Editing a minibinder against a Terasakiella DUF306 protein

The target was a DUF306 domain-containing protein from Terasakiella.

Target sequence: MKFRFSFLVGACFTLIACDGPTAAENQTVNPWVKAAQNGVEFRGIGNEPPWIVELSAGKMVLLTGYDKNRTEQPYVVNGLSYYTQDYTITKGLGPCHDSMSGEEFKFSVTIQSEHETLKGCGRDLR

Starting binder sequence: QPPAGLIYFPREERYRLMFELFRFMRRLNRGENISSADIAEALRLAESGAASADDEVEREMFQQAVTGLRKAQ

Computed backbone of the complex, before any changes:
Amino acid sequence: MKFRFSFLVGACFTLIACDGPTAAENQTVNPWVKAAQNGVEFRGIGNEPPWIVELSAGKMVLLTGYDKNRTEQPYVVNGLSYYTQDYTITKGLGPCHDSMSGEEFKFSVTIQSEHETLKGCGRDLR
Amino acid sequence: QPPAGLIYFPREERYRLMFELFRFMRRLNRGENISSADIAEALRLAESGAASADDEVEREMFQQAVTGLRKAQ
């Protein structure tokens, strides 16, 4: 891994800490706990590409990481599927393992739109 | 303070790091035998990515890698 970023590593040999913040500040926040405190009832994530979906009472929020886009749309629910103007979010049953952390989630998640299908894992927060 | 020597990654370099971490974590989570040195280096890079991230989705993705790598140490 490090060798594939070697132009970065080789350039950083003298002043590695000069250009950026440290990571220390990020250890105290659990986004799943924060989402629950903010009224999110279901939360899903994916890593290929990165995305987050949050379902509150009647409202979907979708964050997509590569384009840094935020979409907020009302939904109607039917069974394990949630329908918005542009998206269908479907919860699949079974264990789902997050592709980055290996963490087990109760639901798989599929988000379908005209342009793409996003896949990942999620859990109820209530 | 976290360990010294975290690297700041500009955005384009963070995207390449994300891709390489996907590949690494796939190998790790599939049960491949990966050296403790490689796991430690990947962890440092994932922590640097999280510290460099400029949006919530990107930061959480790196943090998920950190979580997986800490479990593997």

All structures and changes in binding described here were predicted by computation, and none was measured.

The first variant carried E13->Q/R44->I/D54->I. Judged against the starting design, which served as the baseline, its predicted hold on the target was far looser. Binder E13, in helix 1, had rested against target L8, and the loop residue D54 had formed a salt bridge with target K68, while R44 in helix 2 had no lasting contact. The variant could not be placed reliably on the target. Isoleucine cannot pair with lysine, so the lost bridge was a plausible cause, although the edits were not separated.

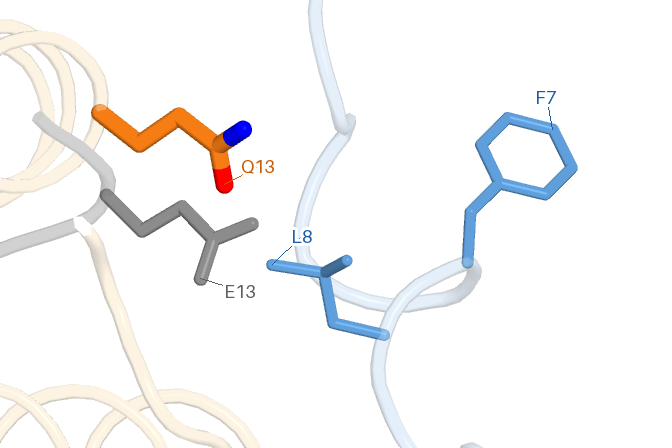
Binder edit E13->Q near target F7 and L8, with the old side chain in gray, the new one in orange and target residues in blue. The close-ups each come from a single predicted structure, whose polar contacts are dashed; the text counts only contacts that most of the models share.

Within helix 2 of the binder, E41->Q did not appreciably alter predicted affinity. The glutamate had made no consistent contact, and the glutamine only grazed target F5 as the binder shifted. This charge appeared to contribute little, and the baseline was kept.

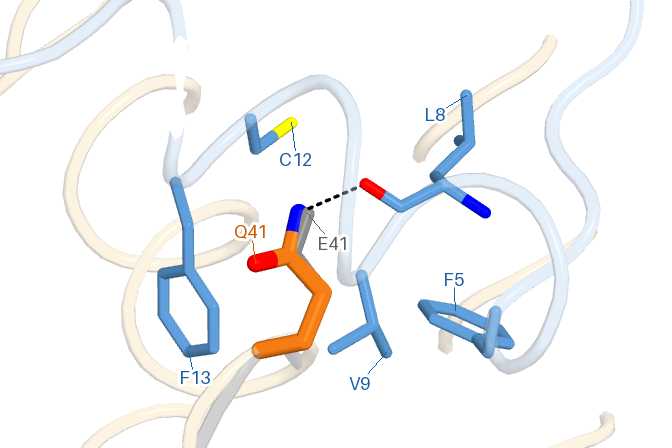
Binder edit E41->Q with target F5, L8, V9, C12 and F13.

The main point about Q1->S was that it left the modelled interaction about as strong as before. Neither residue at the binder's N-terminus engaged the target steadily. Elsewhere, binder Y15 gained packing against target Y66 while binder F22 lost contact with target N47. The edit was not adopted.

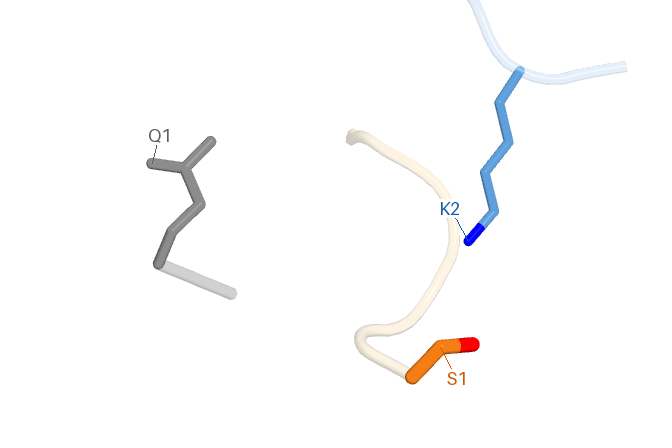
Binder edit Q1->S beside target K2.

After E20->W/M25->Q/R70->L, predicted binding was greatly reduced, and no dependable bound arrangement emerged. Binder E20 had only brushed target M1, and R70 in helix 3 had lacked a regular partner, but M25 in helix 1 had lain against target M100. A polar amide is a poorer match for methionine than another nonpolar side chain, which may explain the loss. The two new hydrophobic residues, both replacing charges, could also have contributed.

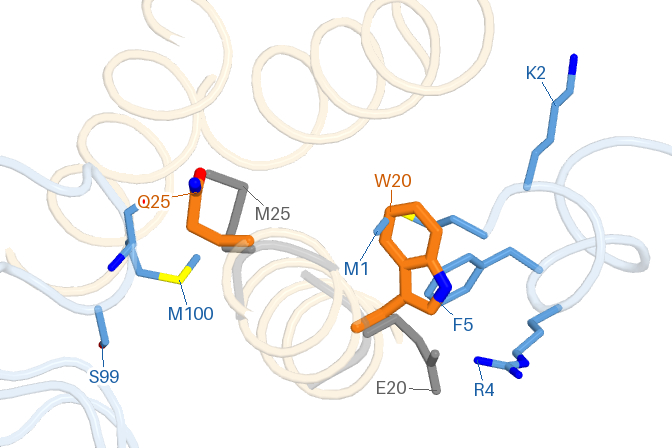
Binder edits M25->Q and E20->W with target M1, K2, R4, F5, S99 and M100.

According to the prediction, L21->I/N29->Q/M61->L sharply diminished binding. In binder helix 1, L21 had lightly touched target M100 and N29 had hydrogen-bonded to the backbone of target S99. From helix 3, binder M61 had fitted against target N47, P50 and M100. Each edit preserved chemical character while changing branching or length, yet the variant had no well-defined position on the target. This suggested that shape mattered in this region, without singling out an edit.

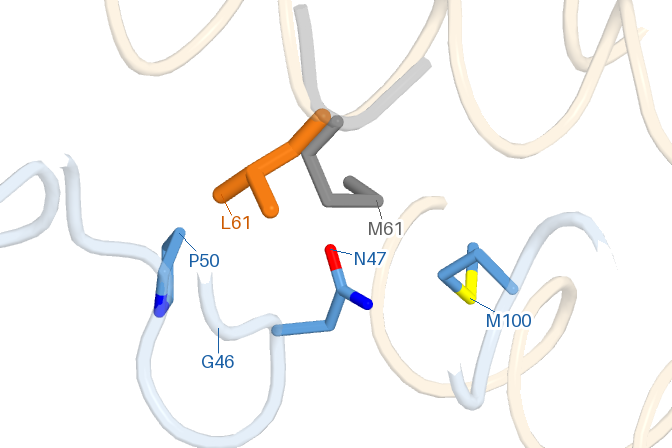
Binder edit M61->L among target G46, N47, P50 and M100.

Compared with the baseline, the Q64->S variant had a firmer predicted hold. In binder helix 3, the glutamine had leaned on target I45 and S101. With serine, the binder shifted and the backbone of residue 64 formed a hydrogen bond with the backbone of target S101, while binder Y15 gained packing against target Y66. Since the bond did not involve the serine hydroxyl, the benefit may have come from a smaller side chain letting the two chains approach. This variant became the baseline.

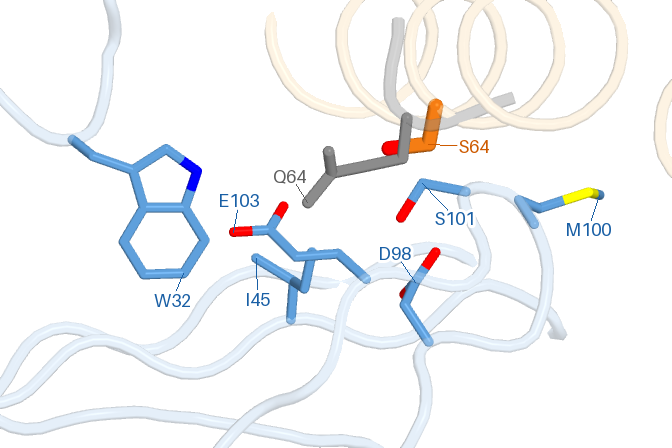
Binder edit Q64->S with target W32, I45, D98, M100, S101 and E103.

In binder helix 1, R27->F greatly decreased computed affinity. The arginine had made only a glancing contact with target M1, and the phenylalanine variant gave no trustworthy complex. So slight a contact did not account for so large a loss, though an aromatic ring may have been ill suited to a position that had held a charge.

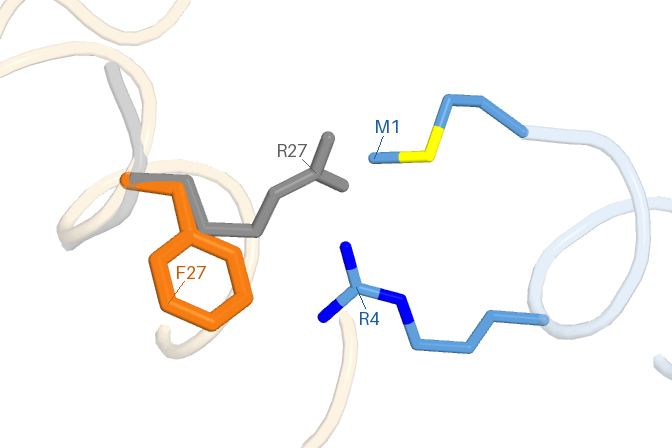
Binder edit R27->F near target M1 and R4.

The finding for P2->F/R23->E/E60->K was that it severely weakened the predicted interaction, leaving the binder's placement uncertain. Binder P2 had scarcely reached target I16, and R23 had no persistent contact. Binder E60 in helix 3, however, had sat against target P31 and formed a salt bridge with target R43. Lysine there would set one positive charge against another, making this reversal the likeliest cause, although it was not tested alone.

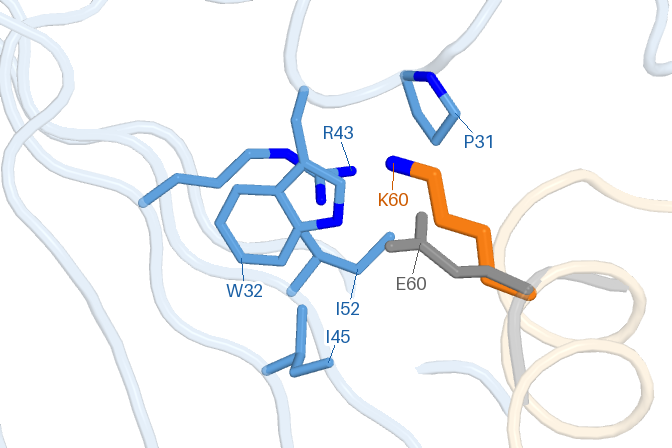
Binder edit E60->K with target P31, W32, R43, I45 and I52.

Following E13->M/A51->E/K71->A, modelled binding was reduced. Binder E13 had no stable contact in this baseline, whereas methionine reached target M1 and F3. Binder position 51 stayed unengaged, and alanine at 71 removed the lysine's hydrogen bond to the backbone of target S101. As the binder moved, its E56 gained a salt bridge with target R43 and its Y15 lost packing against target Y66. The new contacts apparently did not offset the costs, and the variant was set aside.

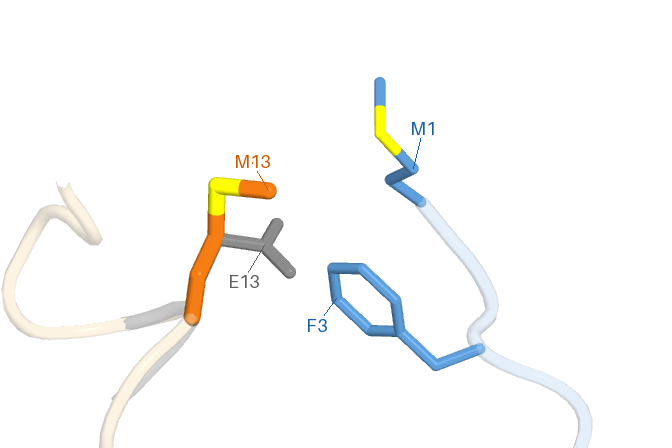
Binder edit E13->M beside target M1 and F3.

By the model's account, F9->L enhanced binding. Neither the phenylalanine in this baseline nor the leucine held a steady contact from the binder's N-terminal loop. The binder settled differently, with its V57 gaining contact with target T64 and its Y15 losing a hydrogen bond to the backbone of target Y66. These contacts did not clearly explain the gain, which may have been indirect. The edit joined Q64->S in the baseline.

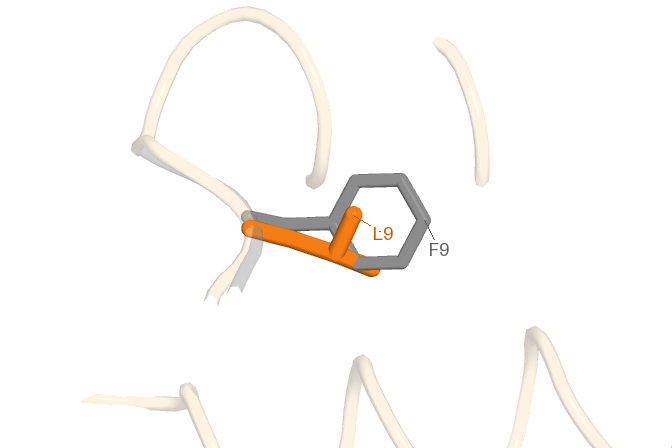
Binder edit F9->L, with no target residue near enough to be drawn.

Set against that baseline, the F22->A/N29->K/M61->R variant was predicted to grip the target more firmly. Binder F22 had spanned target N47, E48 and M100, of which alanine kept only E48. Binder N29, by then barely in reach of target S99, became a lysine lying against target H97. At binder position 61, methionine had packed against target N47, P50 and M100, whereas arginine lay along I45 and P50, hydrogen-bonded to N47 and formed a salt bridge with D98. Arginine can suit such a mixed surface because its nonpolar stem ends in a charged group that donates hydrogen bonds.

The binder also repositioned. Its M18 met target N47 and M100 and its F19 met target E48, perhaps using room vacated by the F22 ring. Binder V57 lost target T64, and binder T67 and K71 lost their contacts with target S101. This variant alone could not apportion the credit, and all three edits were carried forward.

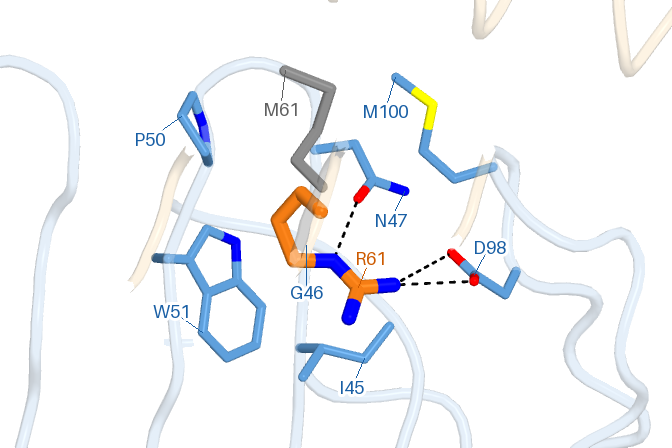
Binder edit M61->R among target I45, N47, P50, D98 and M100.

Introducing F19->Y/S36->P/E58->Q into the binder left its expected affinity essentially unchanged. Binder F19 had contacted target E48 and P49, and tyrosine retained only E48. Binder position 36 remained unengaged, while residue 58 went from skimming target P50 and G65 to skimming P50 and Y66. Binder M25 gained contact with target G102 and binder D54 a backbone hydrogen bond to target K68, but binder R11 lost its bond to the backbone of target Y66. These changes may have balanced out, and the baseline stood.

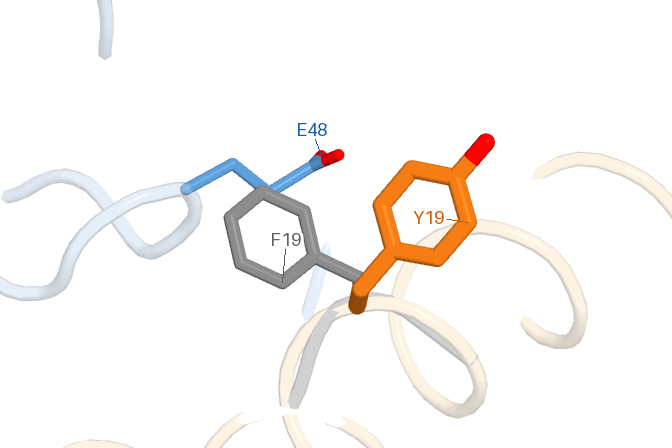
Binder edit F19->Y beside target E48.

What mattered about L21->W was that it greatly weakened the computed interaction. The leucine in binder helix 1 had packed against target M100, and tryptophan kept that contact while adding a hydrogen bond to the M100 backbone. Binder K29 also gained a hydrogen bond to target H97, and binder F62 reached target M100. However, the binder shifted and its R61 came away from target P50. The bulky ring may have disturbed the neighbouring fit by more than the added contacts could repay.

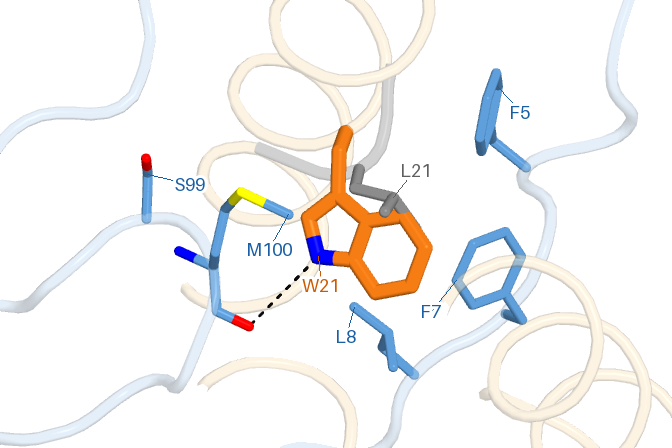
Binder edit L21->W with target F5, F7, L8, S99 and M100.

After the reversion R61->M, predicted binding was reduced. Methionine again nestled against target N47, P50 and M100, but lacked the arginine's contact with I45, hydrogen bond to N47 and salt bridge with D98. Binder M18 lost target N47 and M100, and binder F19 lost target E48. New contacts from binder R11 and D55 to target K68, and from binder Y15 to the backbone of target Y66, evidently did not compensate. This single edit isolated a contribution from arginine, at least alongside binder A22 and K29, and R61 was retained.

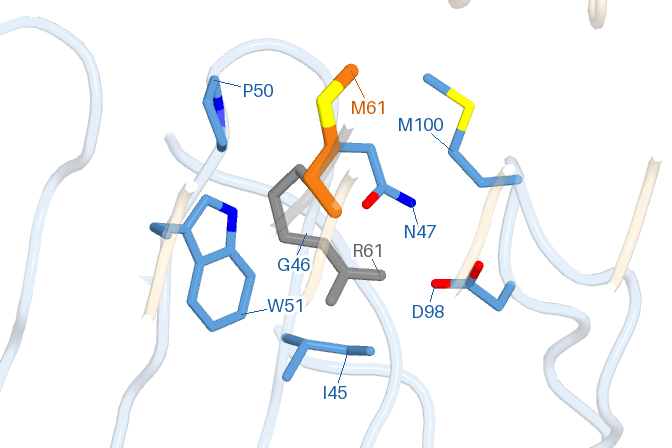
Binder edit R61->M among target I45, N47, P50, D98 and M100.

The model indicated that L21->P/A22->Q/D54->N drastically diminished binding, with no credible placement on the target. Binder L21 and A22 had contacted target M100 and E48, respectively, and binder D54 had paired with target K68. Proline could have disrupted helix 1, glutamine could have crowded the interface, and neutral asparagine could not sustain the salt bridge. Their effects could not be told apart.

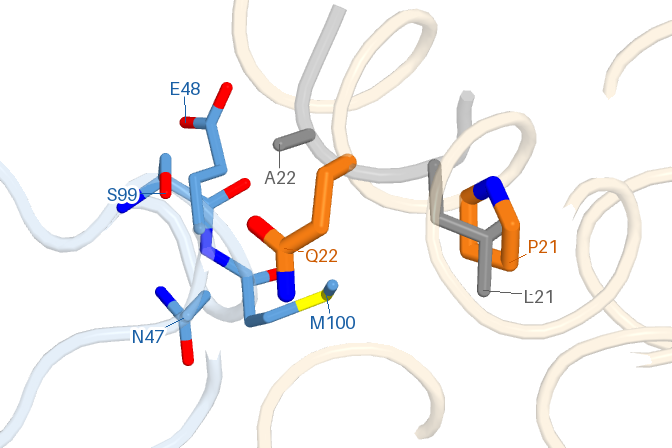
Binder edits A22->Q and L21->P with target N47, E48, S99 and M100.

Relative to the baseline, the L21->M variant's predicted hold was neither noticeably firmer nor looser. Although the binder shifted, methionine rested against target M100 as leucine had. A flexible nonpolar side chain of similar size seemed to serve equally well, and the baseline kept its leucine.

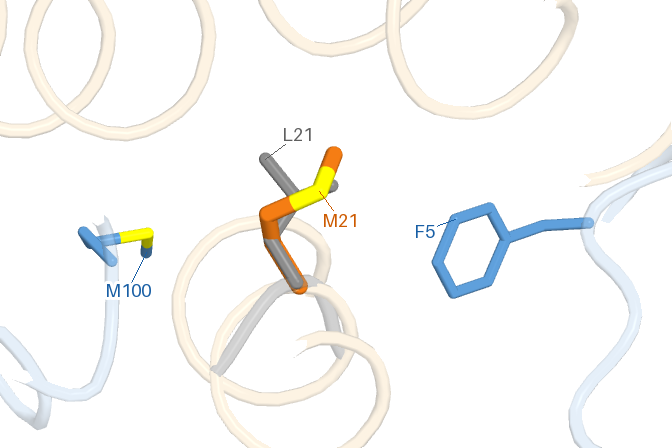
Binder edit L21->M near target F5 and M100.

The best design overall therefore carried F9->L/F22->A/N29->K/M61->R/Q64->S. It was predicted to bind far better than the starting design, and its interface was modelled with confidence.

Final binder sequence: QPPAGLIYLPREERYRLMFELARFMRRLKRGENISSADIAEALRLAESGAASADDEVERERFQSAVTGLRKAQ

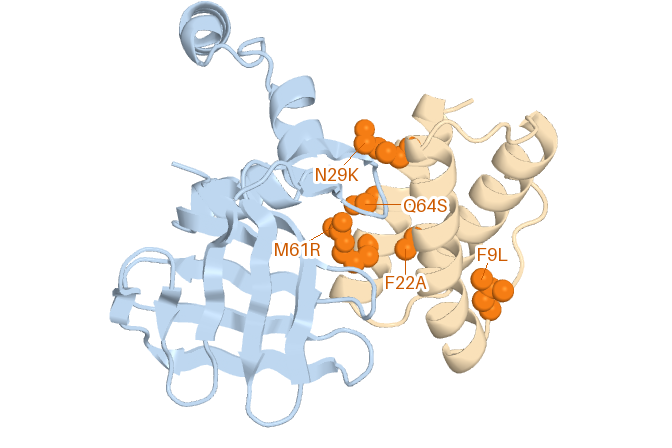
The whole final complex, with the target in pale blue, the binder in pale orange and side chains that differ from the start as orange spheres.

Taken together, the predictions favored a binder that used helices 1 and 3 to cover the target loops around P50 and M100. Nonpolar binder residues M18, L21, M25 and A65 surrounded target M100, binder V57 fitted against target P50, W51, I52, L63 and G65, and the binder's aromatic Y15 and F19 met target Y66 and the E48–P49 loop, respectively. Complementary charges accompanied this packing, with binder R26, D54, E60 and R61 paired to target E48, K68, R43 and D98 in that order.

The preferences supported by single edits were arginine over methionine at binder position 61, a small serine over glutamine at 64, leucine over phenylalanine at 9, and a medium-sized nonpolar residue at 21. Positions 9 and 64 were not among the final steady contacts, so their role may have been indirect, and A22 and K29 were favored only as part of a group. The predictions argued against tryptophan at 21 and phenylalanine at 27. Less directly, because other edits were present, they also discouraged proline within helix 1, a polar residue at 25, and loss of the negative charge at 54 or 60.